# Tuning a minibinder against a DUF3293 protein

The starting design is a helical minibinder of 66 residues, and its target is a DUF3293 domain-containing protein from Xanthomonadales. All structures and binding effects here come from computer prediction, not laboratory testing.

Target sequence: MPSPSQLLDLYRETSYDVRLPGGTRSSLRIGKPVPEFLRLWGRRDWPLLFISACNPHSKQLSADDNHDRTRTLLSRLDRSRLRRLVGVGRLANQAWRETSFLVAGLSLESADRLAVEFGQNAIVVAVNPLSTRLRLYRNEWRTRIDNDADIMWTGR

Starting binder: MRRDSNLSREEIAALEDEVKELLARYRARGGKFTEEEADADHDALDLLYEDLSLEDLDAFFRRVRR

This is the structural model for those sequences.
Amino acid sequence: MPSPSQLLDLYRETSYDVRLPGGTRSSLRIGKPVPEFLRLWGRRDWPLLFISACNPHSKQLSADDNHDRTRTLLSRLDRSRLRRLVGVGRLANQAWRETSFLVAGLSLESADRLAVEFGQNAIVVAVNPLSTRLRLYRNEWRTRIDNDADIMWTGR
Amino acid sequence: MRRDSNLSREEIAALEDEVKELLARYRARGGKFTEEEADADHDALDLLYEDLSLEDLDAFFRRVRR
């Protein structure tokens, strides 16, 4: 099992890919600005959130279980009527890494409830176009990870 | 949620064959895609989660996993 520091390194190396209407490719990356096309796509509906239902607590589930979880997340997001795109979190040529969704305008409070419900260690968040950050739900990791401007902590 | 799929039965069958081939290549490479395969995979995911009804999506995954 990777340490918290090793998991953070993987999150930083991950490309959070989406396809925009019309086929243009774009990606979020931890510590980088939001690309212009994604900023325009999400226009005024901050935050932008990249969230998965797959592999809770970074434990690999079966493909069937991950599909069921992704389908459930899809239904929840569709009830909000917020704009969304299908996303893929991938590490260097691993496109099946995790099916995800990019969502514009879901409040952080609502996102936190979804992330905890689906057992996610983290989600990817941009509250403005200047920086993409990792929002972490594993507060016990605070003492095992150095201070980092790219991390948002959510608990006490 | 989509009540009716935006793809024909022929289009869904073709997508099924493509995804099965992508999964076979993925496994043969030890859990990796080339950049072209990753693009095709993402295109497939867009069709699956944007253009299929929930019923057709569930049936699709059931067929591909066999």

The binder's second helix lies across the target's strands. Its His42 nestles against target Arg19 and Val88, and its Tyr49 against Thr70, Thr99 and Phe101, while its Glu35, Asp39, Asp43 and Glu50 pair with target arginines. The third helix follows a target helix, bringing binder Leu54, Leu57, Asp58 and Phe61 against His67 and Arg71.

## 1. Y26F, D41Y and L45D

Q: What happens to predicted binding if we go with Y26F, D41Y and L45D?

A: It gets weaker. The binder shifts: first-helix Phe26 meets target Ser62 and Ala63, and second-helix Tyr41 grazes Ala63. Asp45 hydrogen-bonds to target Thr99 but puts a charge where leucine skimmed two valines. Binder Asp39 also loses both salt bridges. The starting design stays.

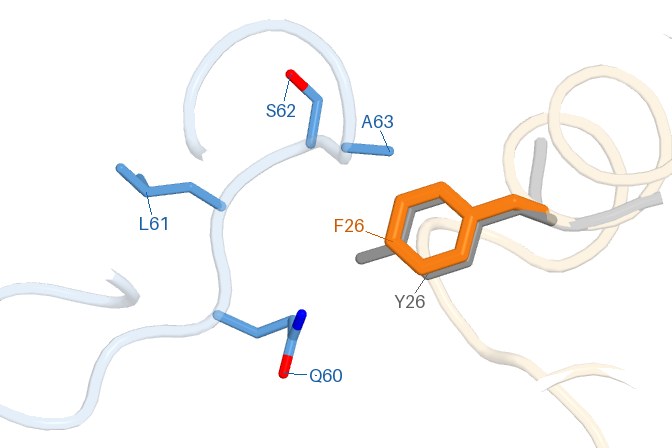
Y26F near target Ser62 and Ala63, with the old binder overlaid on the new pose, the old side chain gray, the new orange and target residues blue. Each close-up shows one of several predicted models, with close polar atoms joined by dashes; the text goes by what most predictions agree on, which may be fewer bonds.

## 2. D39G, D41V and L54G

Q: Does the D39G, D41V, L54G variant retain less predicted affinity than the best design so far?

A: Yes, far less, and it cannot be placed reliably. The glycines remove Asp39's salt bridges to target Arg19 and Arg25 and Leu54's contact with target Arg71, and may loosen both helices. Binder Asp41 had no lasting partner to lose.

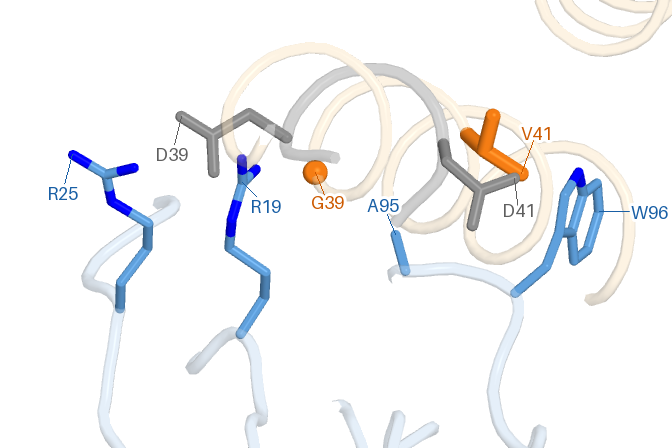
D39G and D41V overlaid on the earlier pose, with target Arg19, Arg25, Ala95 and Trp96.

## 3. L23R, D39N and Y49F

Q: Do L23R, D39N and Y49F compromise predicted recognition of the target?

A: Yes, severely, leaving the pose uncertain. Binder position 39 loses the charge that paired with target arginines, and Tyr49 loses its hydroxyl. First-helix Leu23 has no regular target contact, so arginine there might instead disturb the fold. Any of these could be responsible.

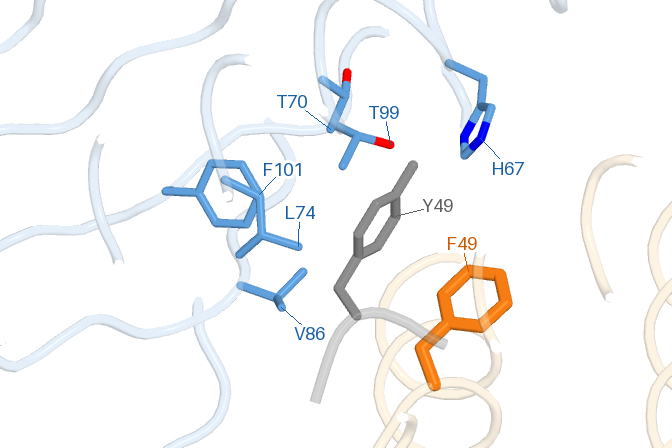
Y49F overlaid on the earlier pose, with target Thr70, Thr99 and Phe101.

## 4. D41F, H42E and L54D

Q: Can you tell me what D41F, H42E and L54D do to predicted affinity?

A: They lower it sharply, and no dependable pose emerges. Besides adding a ring at binder position 41, the variant puts acids where His42 touched target Val18 and Val88 and where Leu54 leaned on target Arg71. Burying those charges may be costly, even near arginines.

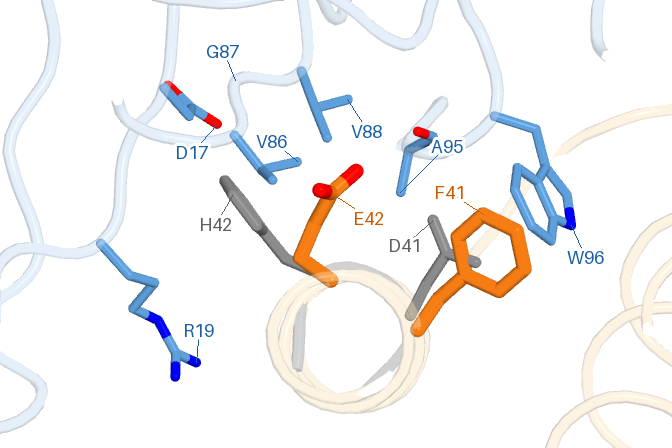
H42E and D41F overlaid on the earlier pose, with target Asp17, Arg19, Val88 and Trp96.

## 5. D43T, D58Q and F61M

Q: By your best estimate, do D43T, D58Q and F61M strengthen, weaken or preserve binding?

A: They weaken it greatly, by this estimate, and the placement is unreliable. Binder Asp43 and Asp58 give up the charges that paired with target Arg19 and Arg71, while a flexible methionine replaces the ring against target His67. Their separate costs are unknown.

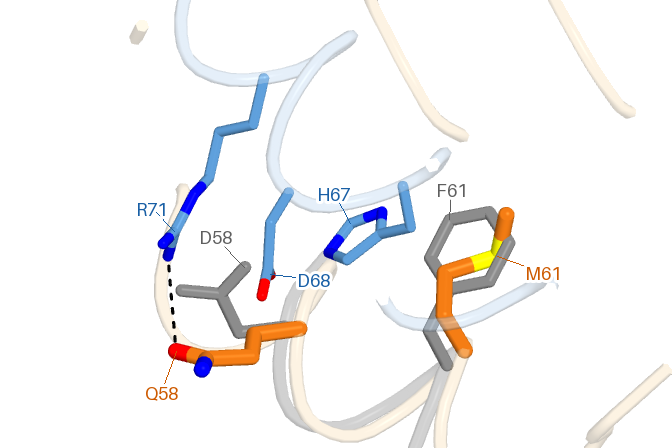
D58Q and F61M with target His67, Asp68 and Arg71.

## 6. Y26K, D43N and L45V

Q: What happens to predicted binding when the binder carries Y26K, D43N and L45V?

A: It improves, and all three mutations are carried forward. Binder Asn43 exchanges a salt bridge with target Arg19 for a hydrogen bond to Arg25. Lys26 gives up tyrosine's faint contact with target Trp96, and the smaller Val45 only brushes Thr99. The pose moves, bringing binder Glu35 to target Asn93 and Ala38 to Arg97, while Asp39 loses its salt bridges. The new seating may matter more than any single contact.

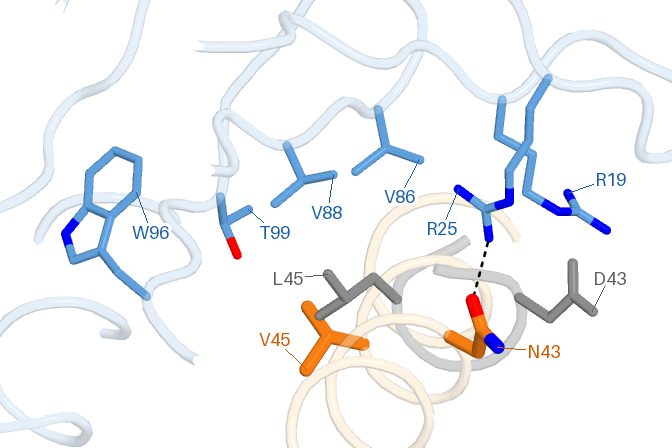
L45V and D43N with target Arg19, Arg25, Val88 and Thr99.

## 7. R2M, F61W and R66Y

Q: What happens to predicted binding if we go with R2M, F61W and R66Y?

A: It gets much weaker. At the binder's ends, Met2 loses a slight contact with target Asp78, and Tyr66 loses arginine's contact with Ala63 and backbone hydrogen bond to Asp64. Trp61 still meets target His67, but binder Leu54 leaves Arg71, suggesting a less snug third helix.

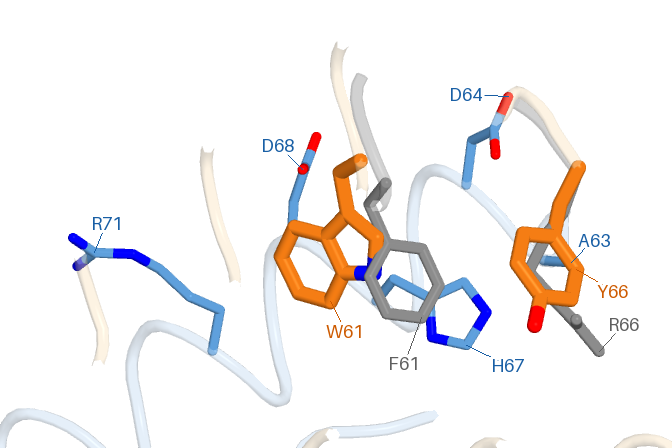
R66Y and F61W with target Ala63, Asp64 and His67.

## 8. E35A, L57I and F61V

Q: Does the E35A, L57I, F61V variant retain less predicted affinity than the best design so far?

A: Yes, much less, with its position left in doubt. Alanine cannot reproduce binder Glu35's hydrogen bond to the backbone of target Asn93. Both binder side chains against target His67 also become beta-branched, a shape that tends to suit helices poorly.

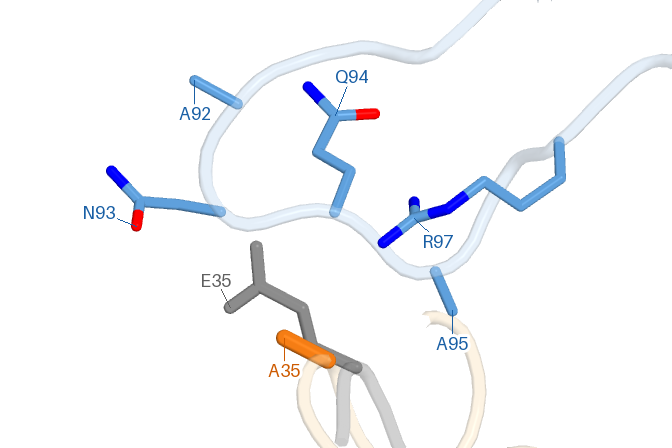
E35A with target Asn93, Gln94 and Arg97.

## 9. D46A

Q: Does D46A compromise predicted recognition of the target?

A: No, recognition improves, and Ala46 is kept. This second-helix position gives up a salt bridge with target Arg25 and contact with Arg19, retaining only Val86. Those losses do not explain the gain. Alanine may stabilize the helix, or sit more comfortably than a charge against valine.

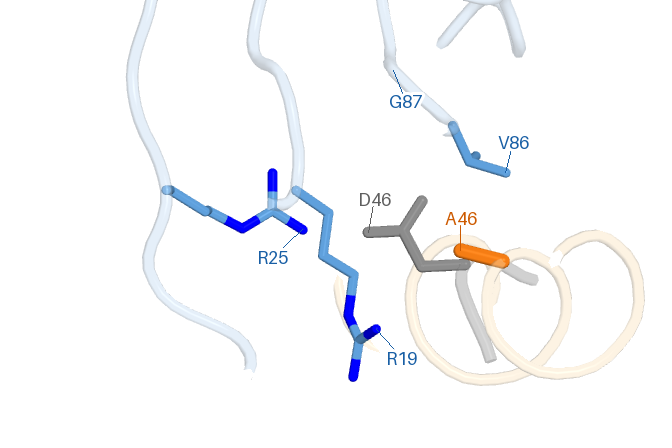
D46A with target Arg19, Arg25 and Val86.

## 10. K26Y, H42M and N43D

Q: Can you tell me what K26Y, H42M and N43D do to predicted affinity?

A: They lower it greatly. Binder Tyr26 hydrogen-bonds to the backbone of target Ala95, and Asp43 regains Arg19. Met42 keeps target Val88 but leaves Thr99 for Val18, Arg19 and Gly87. The binder shifts, pulling its Glu35 off target Asn93, and the new contacts apparently fail to compensate.

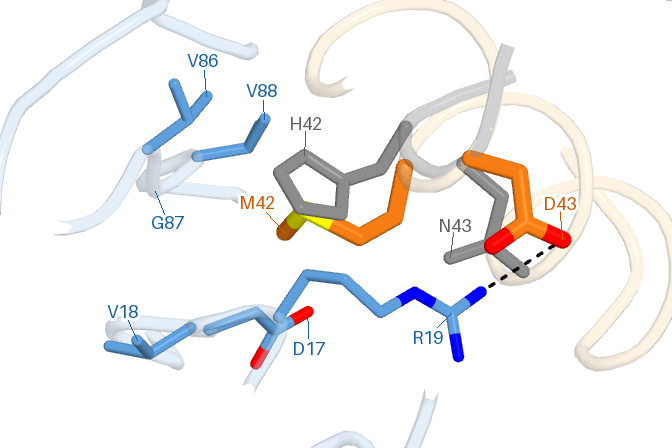
H42M and N43D with target Val18, Arg19 and Val88, the old binder overlaid on the new pose.

## 11. H42M

Q: By your best estimate, does H42M alone strengthen, weaken or preserve binding?

A: It weakens it greatly, by this estimate. Binder Met42 again leaves target Thr99 for the stretch around Arg19, and Glu35 again leaves Asn93. This mutation alone suffices for a large loss, perhaps because histidine's compact, polar ring helps set the pose.

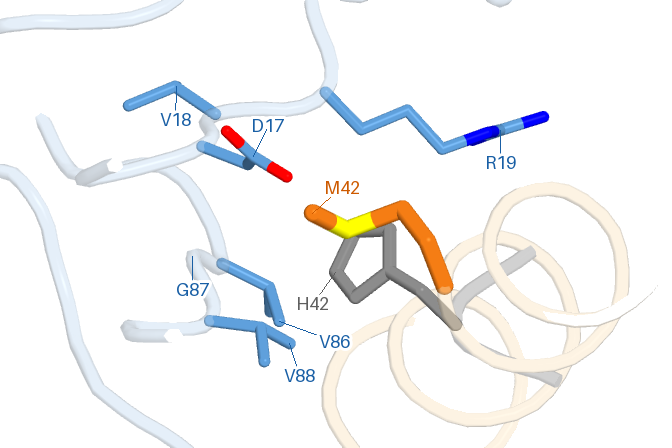
H42M with target Asp17, Arg19 and Val88, the old binder overlaid on the new pose.

## 12. K26Y

Q: What happens to predicted binding when the binder carries only K26Y?

A: It deteriorates. Neither residue at this first-helix position holds a lasting target contact, so the effect seems indirect. The pose shifts: binder Phe33 and Asp41 reach target Arg97, while Glu35 leaves Asn93 and Gln94.

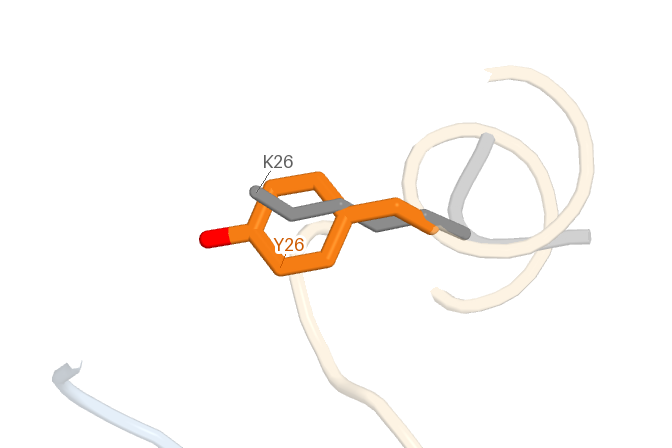
K26Y with the old binder overlaid on the new pose and no target residue near enough to draw.

## 13. M1Q, A38H and H42F

Q: What happens to predicted binding if we go with M1Q, A38H and H42F?

A: It gets weaker. Binder position 1 remains unengaged. In the second helix, His38 hydrogen-bonds to target Asp17, Arg25, Arg90 and Arg97, and Phe42 spreads across the strands but leaves Thr99. Binder Glu35 again loses target Asn93 and Gln94. The added bulk may force a poorer seating despite the new contacts.

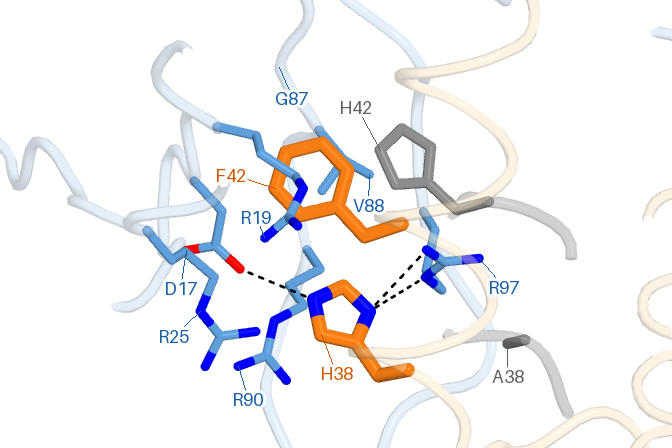
H42F and A38H with target Asp17, Arg19, Val88, Arg90 and Arg97.

## 14. K26Y, D41Y and V45L

Q: Does the K26Y, D41Y, V45L variant retain less predicted affinity than the best design so far?

A: No, it holds more, and all three are carried forward. Positions 26 and 41, previously unengaged, now both rest on target Ala63, with Tyr26 hydrogen-bonding to its backbone. Leu45 skims target Thr99, and binder Glu35 gains a salt bridge with Arg97. Since K26Y alone lowered predicted binding, its value seems to depend on its companions, perhaps the second tyrosine.

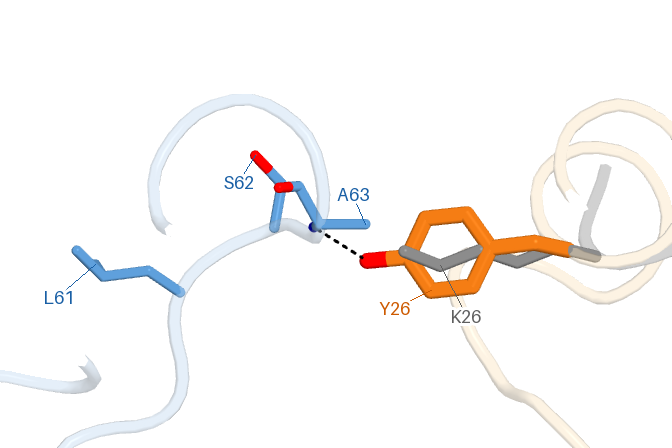
K26Y with target Leu61, Ser62 and Ala63, the old binder overlaid on the new pose.

## 15. E35D, E50S and D58N

Q: Do E35D, E50S and D58N compromise predicted recognition of the target?

A: Yes, badly. The shorter binder Asp35 keeps target Arg97 but no longer reaches Asn93 and Gln94. Ser50 loses the salt bridge to target Arg19, and Asn58 reduces the one with Arg71 to a hydrogen bond. Reach and charge both plausibly contribute.

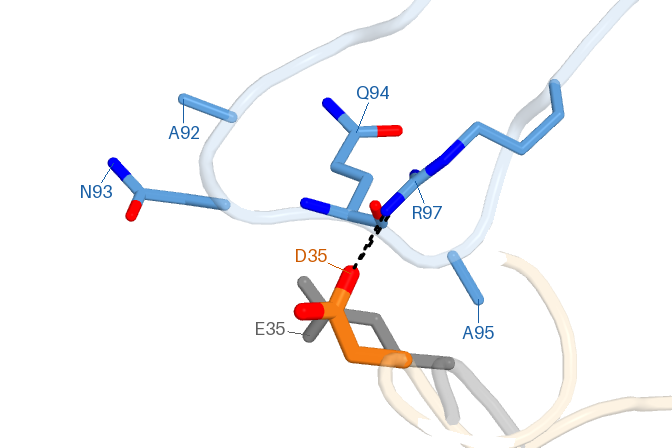
E35D with target Asn93, Gln94 and Arg97.

## 16. D39K

Q: Can you tell me what D39K does to predicted affinity?

A: It lowers it sharply. Binder Asp39 now pairs with target Arg97, so lysine sets one positive charge beside another. Nearby Glu35 also loses its salt bridge to that arginine. Repulsion is the likely cause.

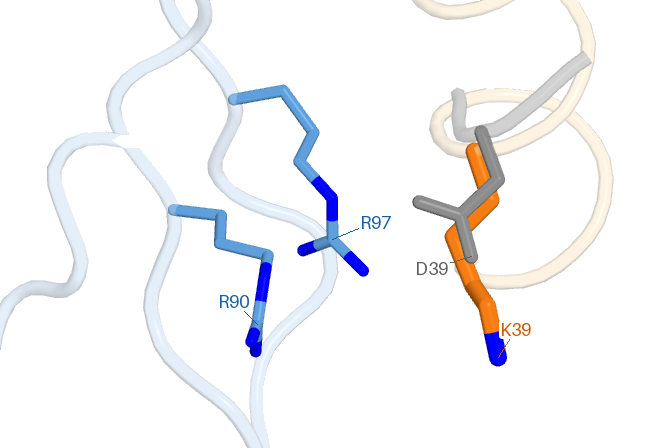
D39K with target Arg90 and Arg97.

## 17. L45Q

Q: By your best estimate, does L45Q strengthen, weaken or preserve binding?

A: It roughly preserves it, by this estimate, so Leu45 stays. Binder Gln45 fits against target Thr99 and hydrogen-bonds to it, while His42 loses target Glu98. The new bond may merely repay the cost of removing glutamine from water.

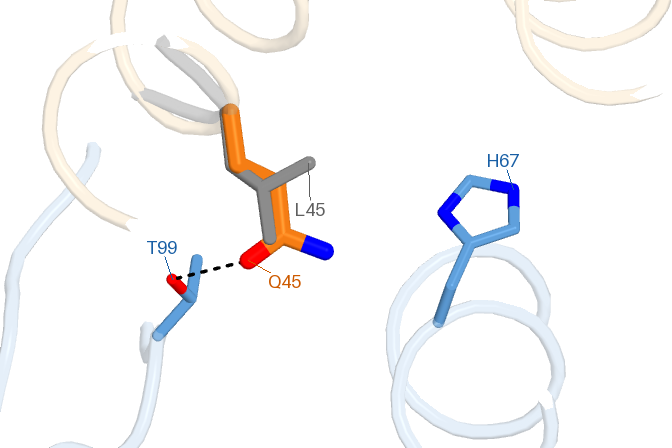
L45Q with target His67 and Thr99.

## What this target wants

Variant 14 is the best overall, with a confidently modelled interface and far better predicted binding than the start. Because Tyr26 and Leu45 are restored, its net mutations are D41Y, D43N and D46A.

Final binder: MRRDSNLSREEIAALEDEVKELLARYRARGGKFTEEEADAYHNALALLYEDLSLEDLDAFFRRVRR

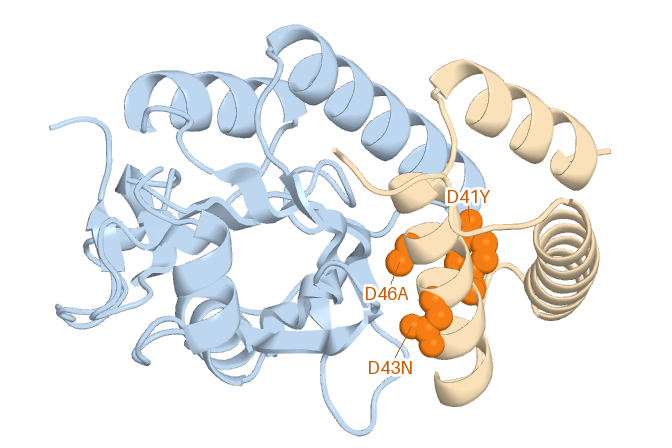
The final complex, with the target pale blue, the binder pale orange and side chains that differ from the start as orange spheres.

The predictions favor binder acids facing target arginines: Glu35 and Asp39 at Arg97, Glu50 at Arg19, and Asp58 at Arg71. They do not favor acids everywhere, since alanine beats aspartate at binder position 46 and neutral Asn43 belongs to an improved variant.

At the center, they favor binder His42, which touches target Val88 and hydrogen-bonds to Thr99. Binder Tyr49 sits between the target's helix and strands, and Tyr26 and Tyr41 together cover target Ala63. Along the target helix, hydrophobic binder Leu54 meets Arg71 and Leu74, Leu57 and Phe61 meet His67, and Arg65 pairs with Asp64 and Asp68. Support for most of these comes from modelled contacts and combined mutations rather than isolated ones. Binder position 45 accepts either leucine or glutamine.

The clearest things to avoid in these predictions are lysine at binder position 39, methionine at 42, and restoring Tyr26 on its own. Extra contacts are also a poor guide when they come with a shift that pulls binder Glu35 away from the target's Asn93 loop.